# Reading a nanobody interface, one substitution at a time

Our target is a CATRA-Associated Small Protein domain-containing protein from the bacterium Lentzea; the stretch shown here may be one domain of it.

Target sequence: MVTIDPELVRDVAEKIQWFVDGRRTPNVWQRFDSALTAVGAAHGANDAAAMEQVLYELELLSRRVAEKQGQESAEEPPPKVRDRANELVHTLLPDDEQDE

The site has two characters. Its helices offer a mixed surface: A13, I16, V20, A85 and V89 are greasy, while R10, E14, Q17, D21, R82, N86 and H90 are polar or charged. Its loops include G22, R23, E76 and P77, then a strongly acidic run from L93 and P94 through D95, D96, D99 and E100.

The binder is a nanobody, a single antibody domain that reaches its target mainly through three loops, CDR1 to CDR3.

Starting binder sequence: QVQLVETGGGLVQAGGSLRLSCAASGRTIRNYSMAWFRQAPGTEREFVALINFSGSTYYADSVKGRFVISRDNDKNMAYLQMNSLKSEDTAIYYCGATRDISAYLLREPENYDYWGQGTQVTVSS

Here is the predicted structure of the unmutated complex.
């Protein structure tokens, strides 16, 4: 039984959080939203290779954002994208109880 | 269920420094966003600083450059280093925690699931 490396899953979740904490162009939000769909599919299928590929694509997208920093068309995450990202991170990082 | 306890408040002269601590128990804060808010008498709870589970930080304009939020997941702690304190920083400071990740939502106190009891910071001239 193969499972996705928890550290890979956390890296993806951290990248998702990074995106929704900034202002991005509508084109970046569209590409990010597509990546969220791919993350959900990779996670649901327990597909480590797909998860690695989507992390790579998010990393590439984040570099394009840095190169275009300060564009006037940048906007906060659209509510639908923000809500999808939040829900996905909750799924990726379960809230386990800590022993007392 | 997450329990939060703030410590480190007190009386300090203007220009001085304090370090607030927020001790969490019940669950690890590793997957939580942590924030500090403050409330002076007769005002609403005001956003001060936020640190997401990934370590990204955000600050209210009034404290930028003076305050530093941080976290130590191994100790289940969040901190607020307050430097160059001013009389207008006098307030009860509250630590909050949530699983929500969006910094744009997390400046609003109603989006936090857990709160500490608060710790008083008083800045005298």
């Amino acid at each position: 039984m193969v499972t996705i490396d928890p550290e890979l899953v956390r890296d993806v979740a951290e990248k998702i959080q990074w995106f929704v904490d900034g202002r991005r162009t509508p084109n970046v939000w569209q590409r990010f939203d597509s990546a969220l769909t791919a993350v959900g599919a990779a996670h649901g299928a327990n597909d480590a290779a797909a998860m690695e590929q989507v992390l790579y694509e998010l990393e590439l997208l984040s570099r394009r954002v840095a190169e275009k920093q300060g564009q006037e068309s940048a906007e906060e995450p659209p509510p639908k994208v923000r809500d999808r990202a939040n829900e996905l991170v909750h799924t990726l990082l379960p809230d386990d109880e800590q022993d007392e | 269920q997450v329990q939060l306890v703030e410590t480190g408040g007190g009386l300090v002269q203007a220009g001085g420094s304090l370090r607030l601590s927020c001790a969490a128990s019940g669950r690890t804060i590793r997957n939580y966003s942590m924030a500090w808010f403050r409330q002076a008498p007769g005002t609403e709870r005001e956003f001060v600083a936020l640190i997401n589970f990934s370590g990204s930080t955000y600050y209210a304009d009034s404290v930028k450059g003076r305050f530093v939020i941080s976290r130590d997941n191994d100790k289940n702690m969040a901190y607020l280093q307050m430097n160059s304190l001013k009389s207008e920083d006098t307030a009860i400071y509250y630590c909050g925690a949530t699983r929500d990740i969006s910094a744009y939502l997390l400046r609003e106190p109603e989006n936090y699931d857990y709160w500490g009891q608060g710790t008083q910071v008083t800045v005298s001239s």

Both chains are numbered sequentially as shown. Structures and binding outcomes alike are computed from modeled complexes of target and binder; nothing here is measured.

In the starting model, the binder's CDR1 faces R10 and the acidic run, with R27 in a salt bridge to D95. In CDR2, F53 lies against A13, E14, Q17, V89 and L93. In CDR3, R99 also pairs with D95, I101 sits among Q17, V20, A85, N86 and V89, and Y104 covers D21, G22, E76 and P77. Each trial modifies the working design, meaning the best one so far.

## Trial 1: S54R/S102R/Y104P

Note on S54R/S102R/Y104P: predicted binding goes down, and by a lot. In the working design, S54 touches E14 and hydrogen-bonds to Q17, S102 rests on R82, and Y104 covers D21, G22, E76 and P77. The model of the variant is too uncertain to give us new contacts. S102R probably sets one positive charge beside another, at R82, but three changes arrive together and none can be singled out. The working design stays as it was.

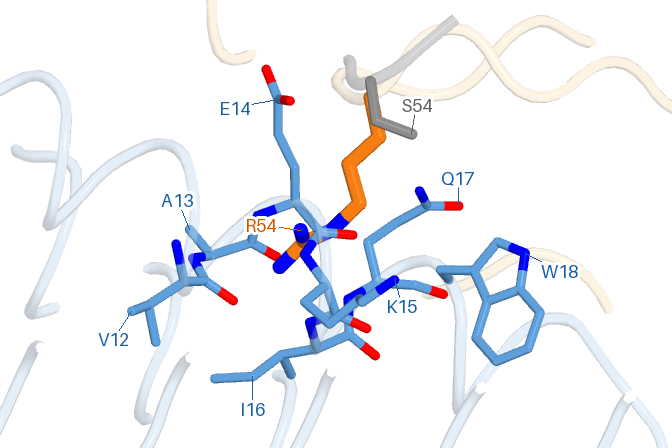
Close-up of S54R laid onto the earlier design's pose, with the old side chain gray, the new one orange, and target residues V12 to W18 blue. Each close-up shows one of several predicted models, with close polar atoms joined by dashes; the text counts only contacts that most of the models share.

## Trial 2: F53S

Predicted affinity of the binder for the target following F53S, with the working design as reference, decreases sharply. F53, in CDR2, lies across target residues A13, E14, Q17, V89 and L93. No reliable placement emerges for the serine variant. The likely reason is size and greasiness: serine is small and polar, and cannot cover the surface a phenylalanine ring covers. F53 stays.

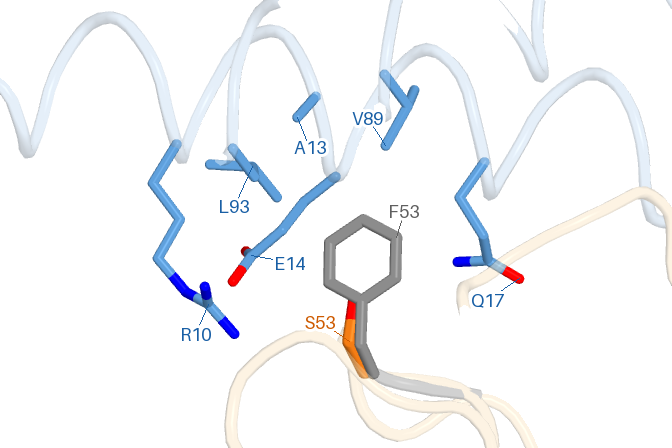
Close-up of F53S laid onto the earlier design's pose, with target residues R10, A13, E14, Q17, V89 and L93.

## Trial 3: D100Q

In our computational screen, D100Q is predicted to strengthen binding. Residue 100, in CDR3, is only marginally in contact with the target's N86 and H90, both before and after. Elsewhere, the side chain of S102 gains a hydrogen bond to the backbone of V20. The direct contacts explain little; perhaps removing a negative charge suits a target this rich in acids. D100Q joins the working design.

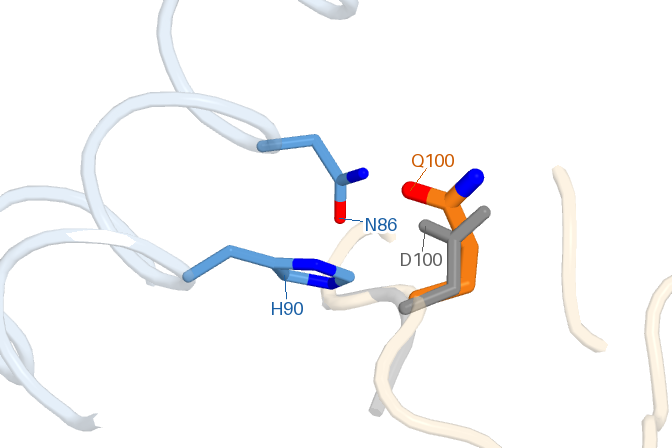
Close-up of D100Q, with target residues N86 and H90.

## Trial 4: N31K

With N31K, this binder is predicted to grip the target much worse. N31, in CDR1, hydrogen-bonds to R10 and to the backbone of P94, and touches L93. The lysine keeps L93 and P94 and even gains a salt bridge with D96, but the bond to R10 disappears, as does the one from S102 to V20. Lysine and R10 are both positive, so they probably repel, and the new salt bridge does not make up for it in the prediction. The working design keeps N31.

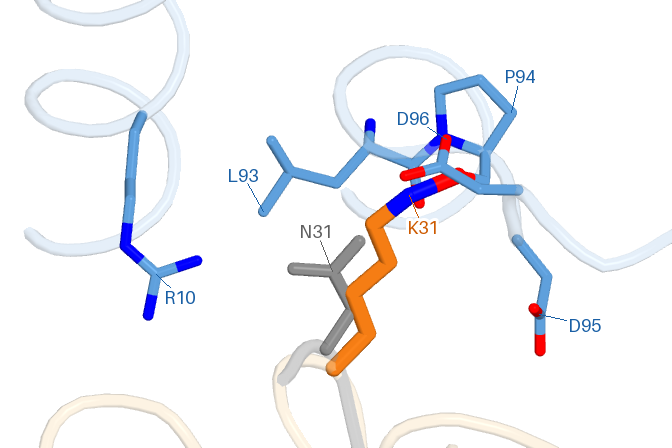
Close-up of N31K, with target residues R10, L93, P94, D95 and D96.

## Trial 5: N52S

Looking at N52S, the predicted binding verdict is neutral. N52, in CDR2, hydrogen-bonds to both Q17 and D21 on the target. The shorter serine keeps Q17 and loses D21, and the S102 bond to V20 goes too. One inference is that D21 is already well served, since Y58 and A103 on the binder also bond to it. With no predicted gain, N52 remains in the working design.

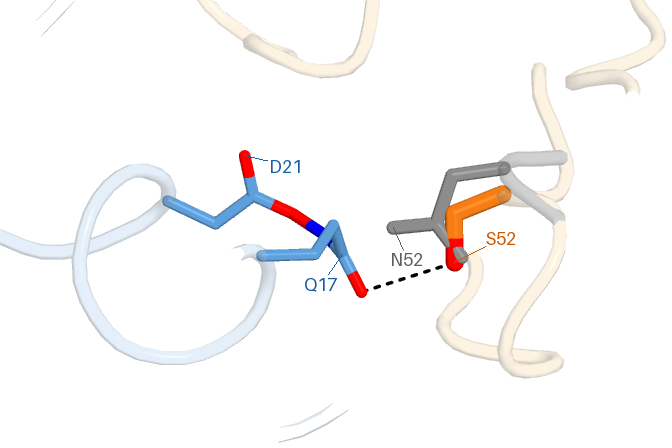
Close-up of N52S, with target residues Q17 and D21.

## Trial 6: Y32E

With Y32E in place, the binder is predicted to underperform the working design by a wide margin. Y32, in CDR1, touches D95 on the target and hydrogen-bonds to it. The variant's model is not dependable enough to show what glutamate does instead. The chemistry offers a plain suspicion, though: a negative side chain facing a negative aspartate should be repelled. Y32 stays.

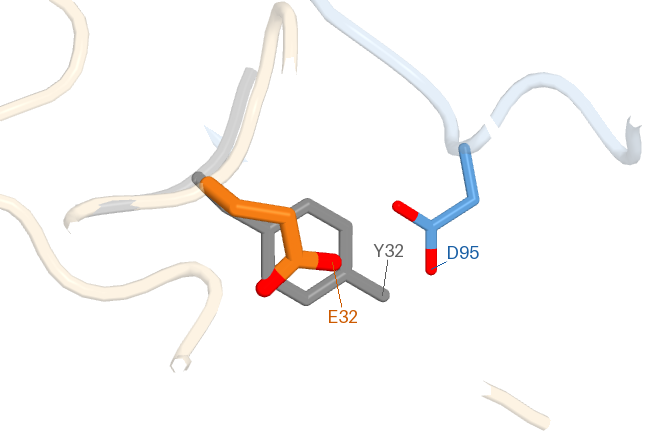
Close-up of Y32E laid onto the earlier design's pose, with target residue D95.

## Trial 7: R30E/F53Q/Y104T

Note on R30E/F53Q/Y104T: predicted binding goes down, again by a lot. Before the change, R30 bonds to R10 through its backbone, despite the like charge nearby. F53 covers its patch from A13 to L93, and Y104 covers D21, G22, E76 and P77. Afterward, the model gives no trustworthy contacts. Two aromatic rings are lost at once, which probably costs contact area, but the trial cannot divide the blame among its three substitutions. None is carried forward.

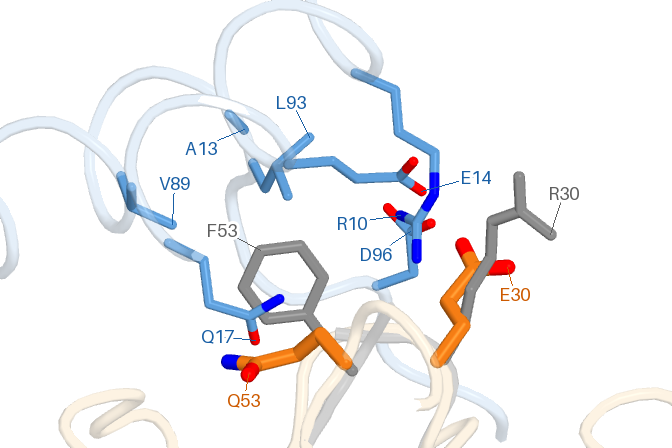
Close-up of F53Q and R30E laid onto the earlier design's pose, with target residues R10, A13, E14, Q17, V89, L93 and D96.

## Trial 8: R27Y/R30K/R99N

Predicted affinity of the binder for the target following R27Y/R30K/R99N, with the working design as reference, decreases steeply. R27 and R99 approach D95 from two different loops, and each forms a salt bridge with it. R99 also reaches H90 and the backbone of L93. The new contacts cannot be read with confidence. Tyrosine and asparagine carry no positive charge, so both salt bridges must go, and that is a reasonable suspect. R30K keeps its charge, yet its own share stays unknown. All three arginines remain.

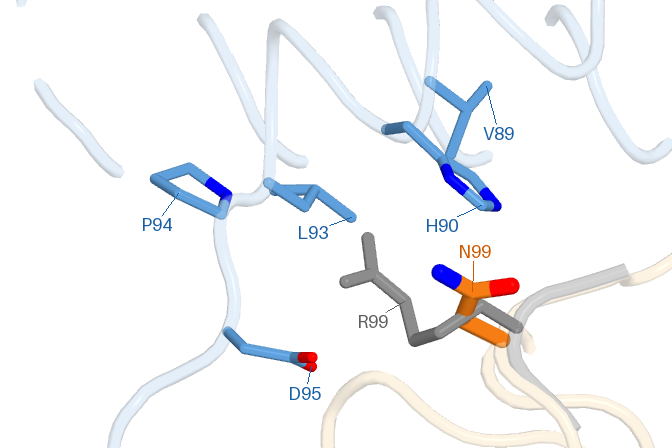
Close-up of R99N laid onto the earlier design's pose, with target residues V89, H90, L93, P94 and D95.

## Trial 9: M34I/N52Q/S54T

In our computational screen, M34I/N52Q/S54T is predicted to strengthen binding. Residue 34 has no steady contact with the target before or after. Q52 still touches Q17 and bonds to D21, though it gives up its bond to Q17. T54 keeps E14 and its bond to Q17, and now touches Q17 more fully. Against that, F53 loses A13 and E14, and S102 loses V20. Threonine's extra methyl group may help fill space beside Q17, but credit belongs to the set. All three substitutions enter the working design, alongside D100Q.

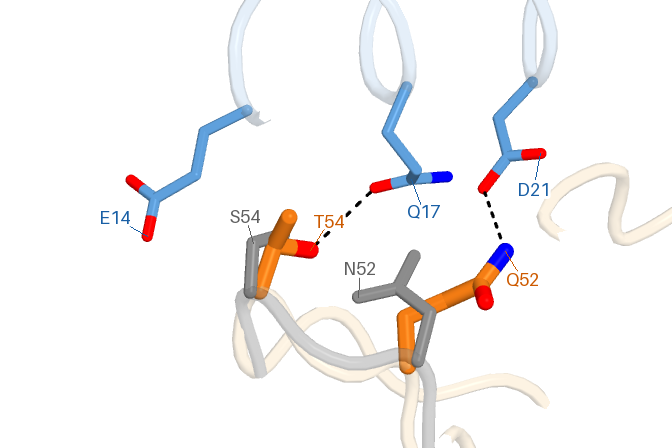
Close-up of N52Q and S54T, with target residues E14, Q17 and D21.

## Trial 10: T28Y

With T28Y, this binder is predicted to grip the target about the same. T28, at the edge of CDR1, comes only just within reach of D96. Tyrosine adds a good deal: contact with D96, E97 and Q98, a backbone-to-backbone bond with D96, and new bonds from neighboring G26 to Q98. None of it shows in the prediction. Perhaps charged and polar side chains offer an aromatic ring little greasy surface to settle on. T28 is retained.

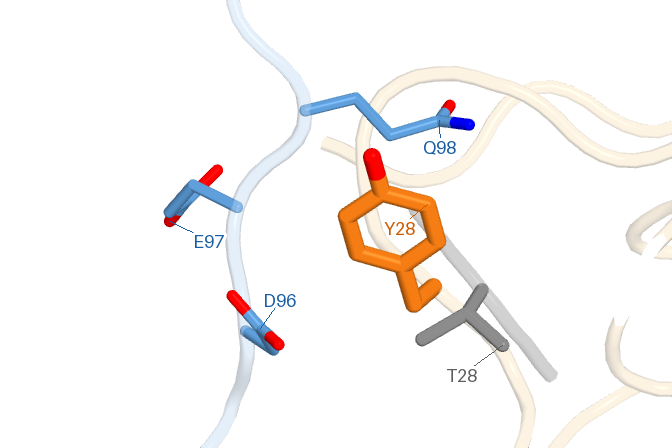
Close-up of T28Y, with target residues D96, E97 and Q98.

## Trial 11: L106N

Looking at L106N, the predicted binding verdict is favorable. Residue 106, in CDR3, has no steady contact with the target as leucine or as asparagine. The one recorded change is nearby, where the side chain of Y104 gains a hydrogen bond to the backbone of D21. Any benefit is therefore indirect, and the contacts do not say how it arises. L106N is carried forward.

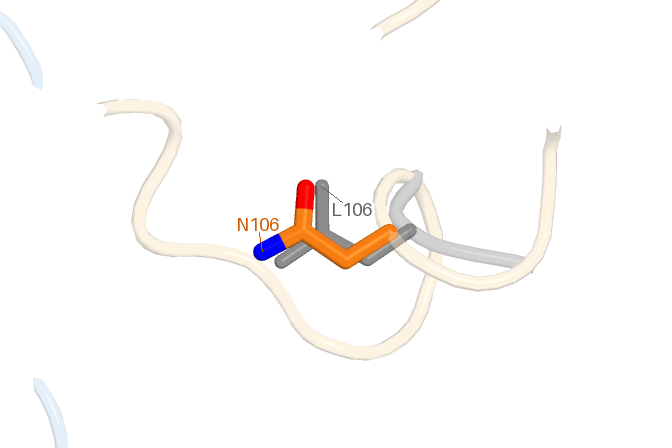
Close-up of L106N, where no target residue is close enough to be drawn.

## Trial 12: S102T

With S102T in place, the binder is predicted to match the working design. Residue 102 rests on R82 either way. Around it, things shuffle: Y104 gains a hydrogen bond to R82 but loses its bond and contact with D21, and Y58 also loses contact with D21. The gains and losses may simply offset each other. The working design keeps S102.

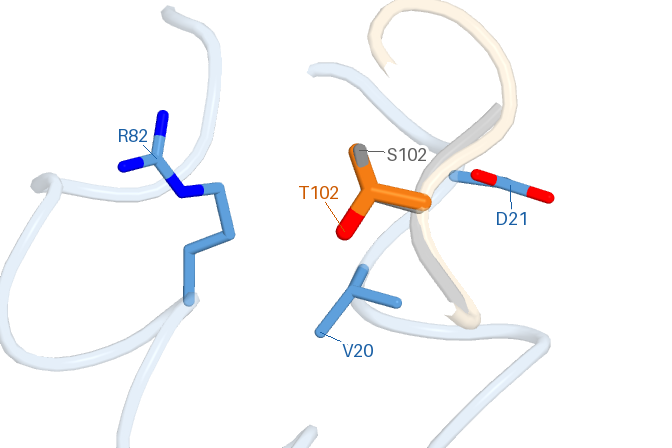
Close-up of S102T, with target residues V20, D21 and R82.

## Trial 13: N31P

Note on N31P: predicted binding goes down heavily. N31 bonds to R10 and to the backbone of P94, and touches L93. Proline keeps none of that and touches D95 instead. R27 and F53 each pick up a contact, while Y58 loses its packing against D21 and I101 its backbone bond to Q17. Proline's side chain cannot hydrogen-bond, which probably matters here; the bond to R10 is also what the lysine lost in trial 4. N31 stays.

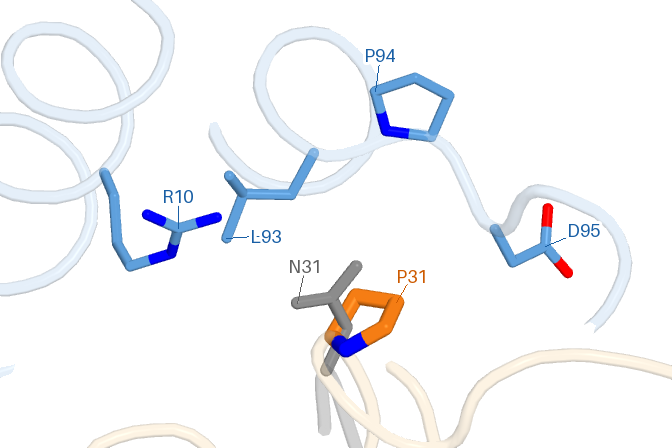
Close-up of N31P, with target residues R10, L93, P94 and D95.

## Trial 14: T28R

Predicted affinity of the binder for the target following T28R, with the working design as reference, is maintained. T28 now touches D96 and D99 and bonds to D99 through its backbone. Arginine touches D96 and Q98 and gives up D99. A positive charge among acids sounds attractive, but the model shows no salt bridge, which may be why nothing improves. T28 is kept.

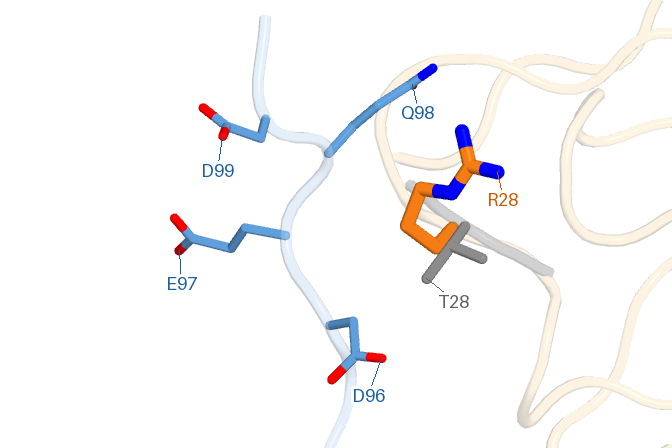
Close-up of T28R, with target residues D96, E97, Q98 and D99.

## Trial 15: T28S

In our computational screen, T28S is predicted to leave binding unchanged. Serine lets go of D96 and D99 and comes only faintly near E100, while N31 loses its bond to the backbone of P94. Since the prediction holds anyway, the contacts made by T28 probably contribute little. The working design is unchanged.

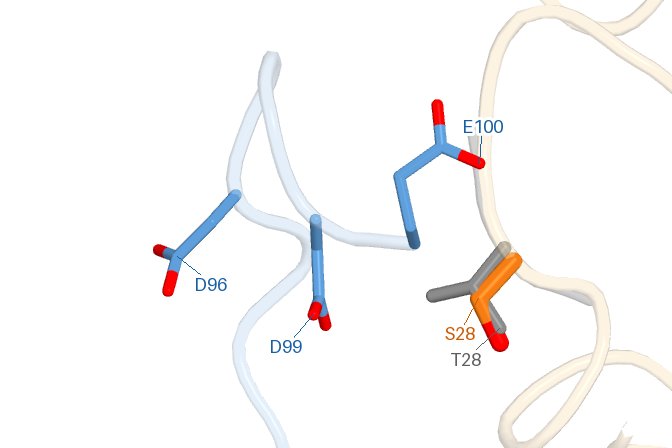
Close-up of T28S, with target residues D96, D99 and E100.

## Trial 16: R30E

With R30E, this binder is predicted to grip the target far worse. R30 bonds to R10 through its backbone, with two positive side chains close together. On charge alone, glutamate opposite R10 might look like an improvement, yet the model finds no dependable arrangement. The listed contacts do not explain this; perhaps a positive charge is needed so near the acidic run. R30 stays.

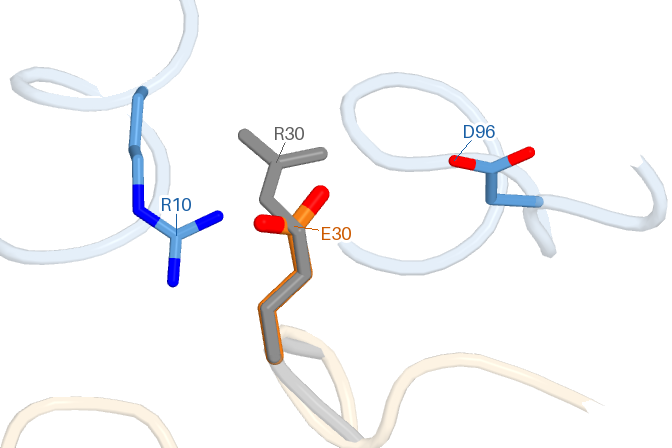
Close-up of R30E laid onto the earlier design's pose, with target residues R10 and D96.

## Trial 17: R30F

Looking at R30F, the predicted binding verdict is strongly unfavorable. The starting point is the same: a backbone bond to R10, and like charges side by side. Phenylalanine removes the charge and adds a greasy ring, and again no reliable pose appears. Like glutamate, it lacks arginine's positive charge, which fits the same tentative reading. The working design keeps R30.

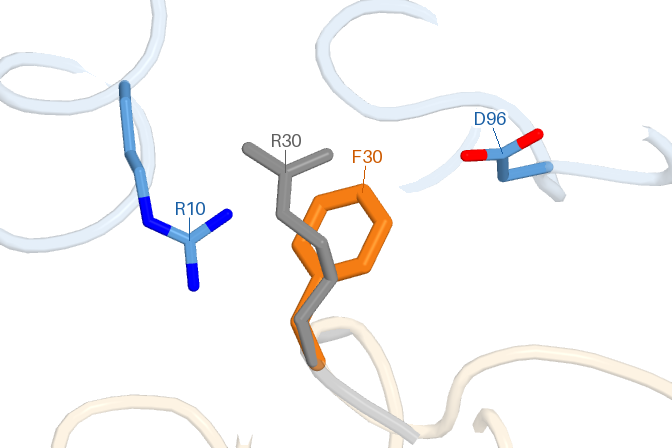
Close-up of R30F laid onto the earlier design's pose, with target residues R10 and D96.

## The finished design

The best design overall carries D100Q, M34I, N52Q, S54T and L106N, and is predicted to bind far better than the starting one.

Final binder sequence: QVQLVETGGGLVQAGGSLRLSCAASGRTIRNYSIAWFRQAPGTEREFVALIQFTGSTYYADSVKGRFVISRDNDKNMAYLQMNSLKSEDTAIYYCGATRQISAYLNREPENYDYWGQGTQVTVSS

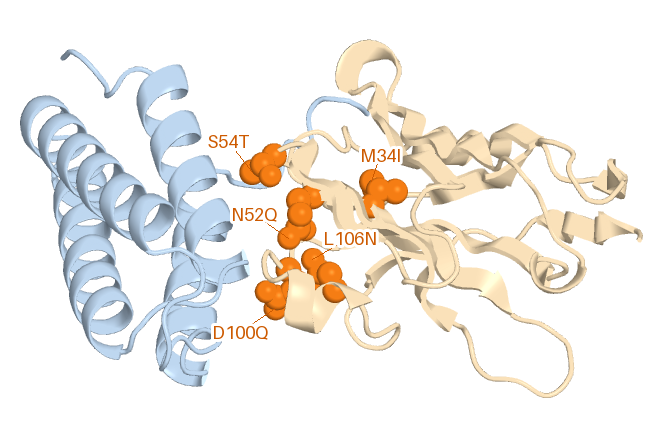
The whole final complex, with the target pale blue, the binder pale orange, and the side chains that differ from the start as orange spheres.

## What this target wants from a binder

The predictions favor a large aromatic side chain at 53, set against Q17, V89 and L93. Serine there fails alone, and glutamine fails in company. They favor asparagine at 31, where both lysine and proline lose the bond to R10. They favor arginine at 30, since glutamate and phenylalanine each fail alone; lysine was tried only within a group.

Around D95, the predictions favor positive or neutral partners. R27 and R99 both pair with it, though they were replaced only together, so their separate worth is open. At 32, tyrosine is preferred to an acid.

Facing Q17 and D21, position 52 is forgiving: serine changes little, and glutamine belongs to a helpful set. Threonine at 54 shares that credit. Y104 covers D21, E76 and P77, and both attempts to replace it sit in failed groups, so keeping it is prudent rather than proven. I101, in its pocket of Q17, V20, A85, N86 and V89, was never varied.

Some contacts appear to matter less. Position 28 accepts tyrosine, arginine or serine without predicted gain, and threonine at 102 is neutral. Meanwhile, glutamine at 100 and asparagine at 106 help with little or no direct contact. What to avoid, on these predictions, is shrinking F53, placing an acid at 30 or 32, or trading away N31's bond to R10 for a new salt bridge.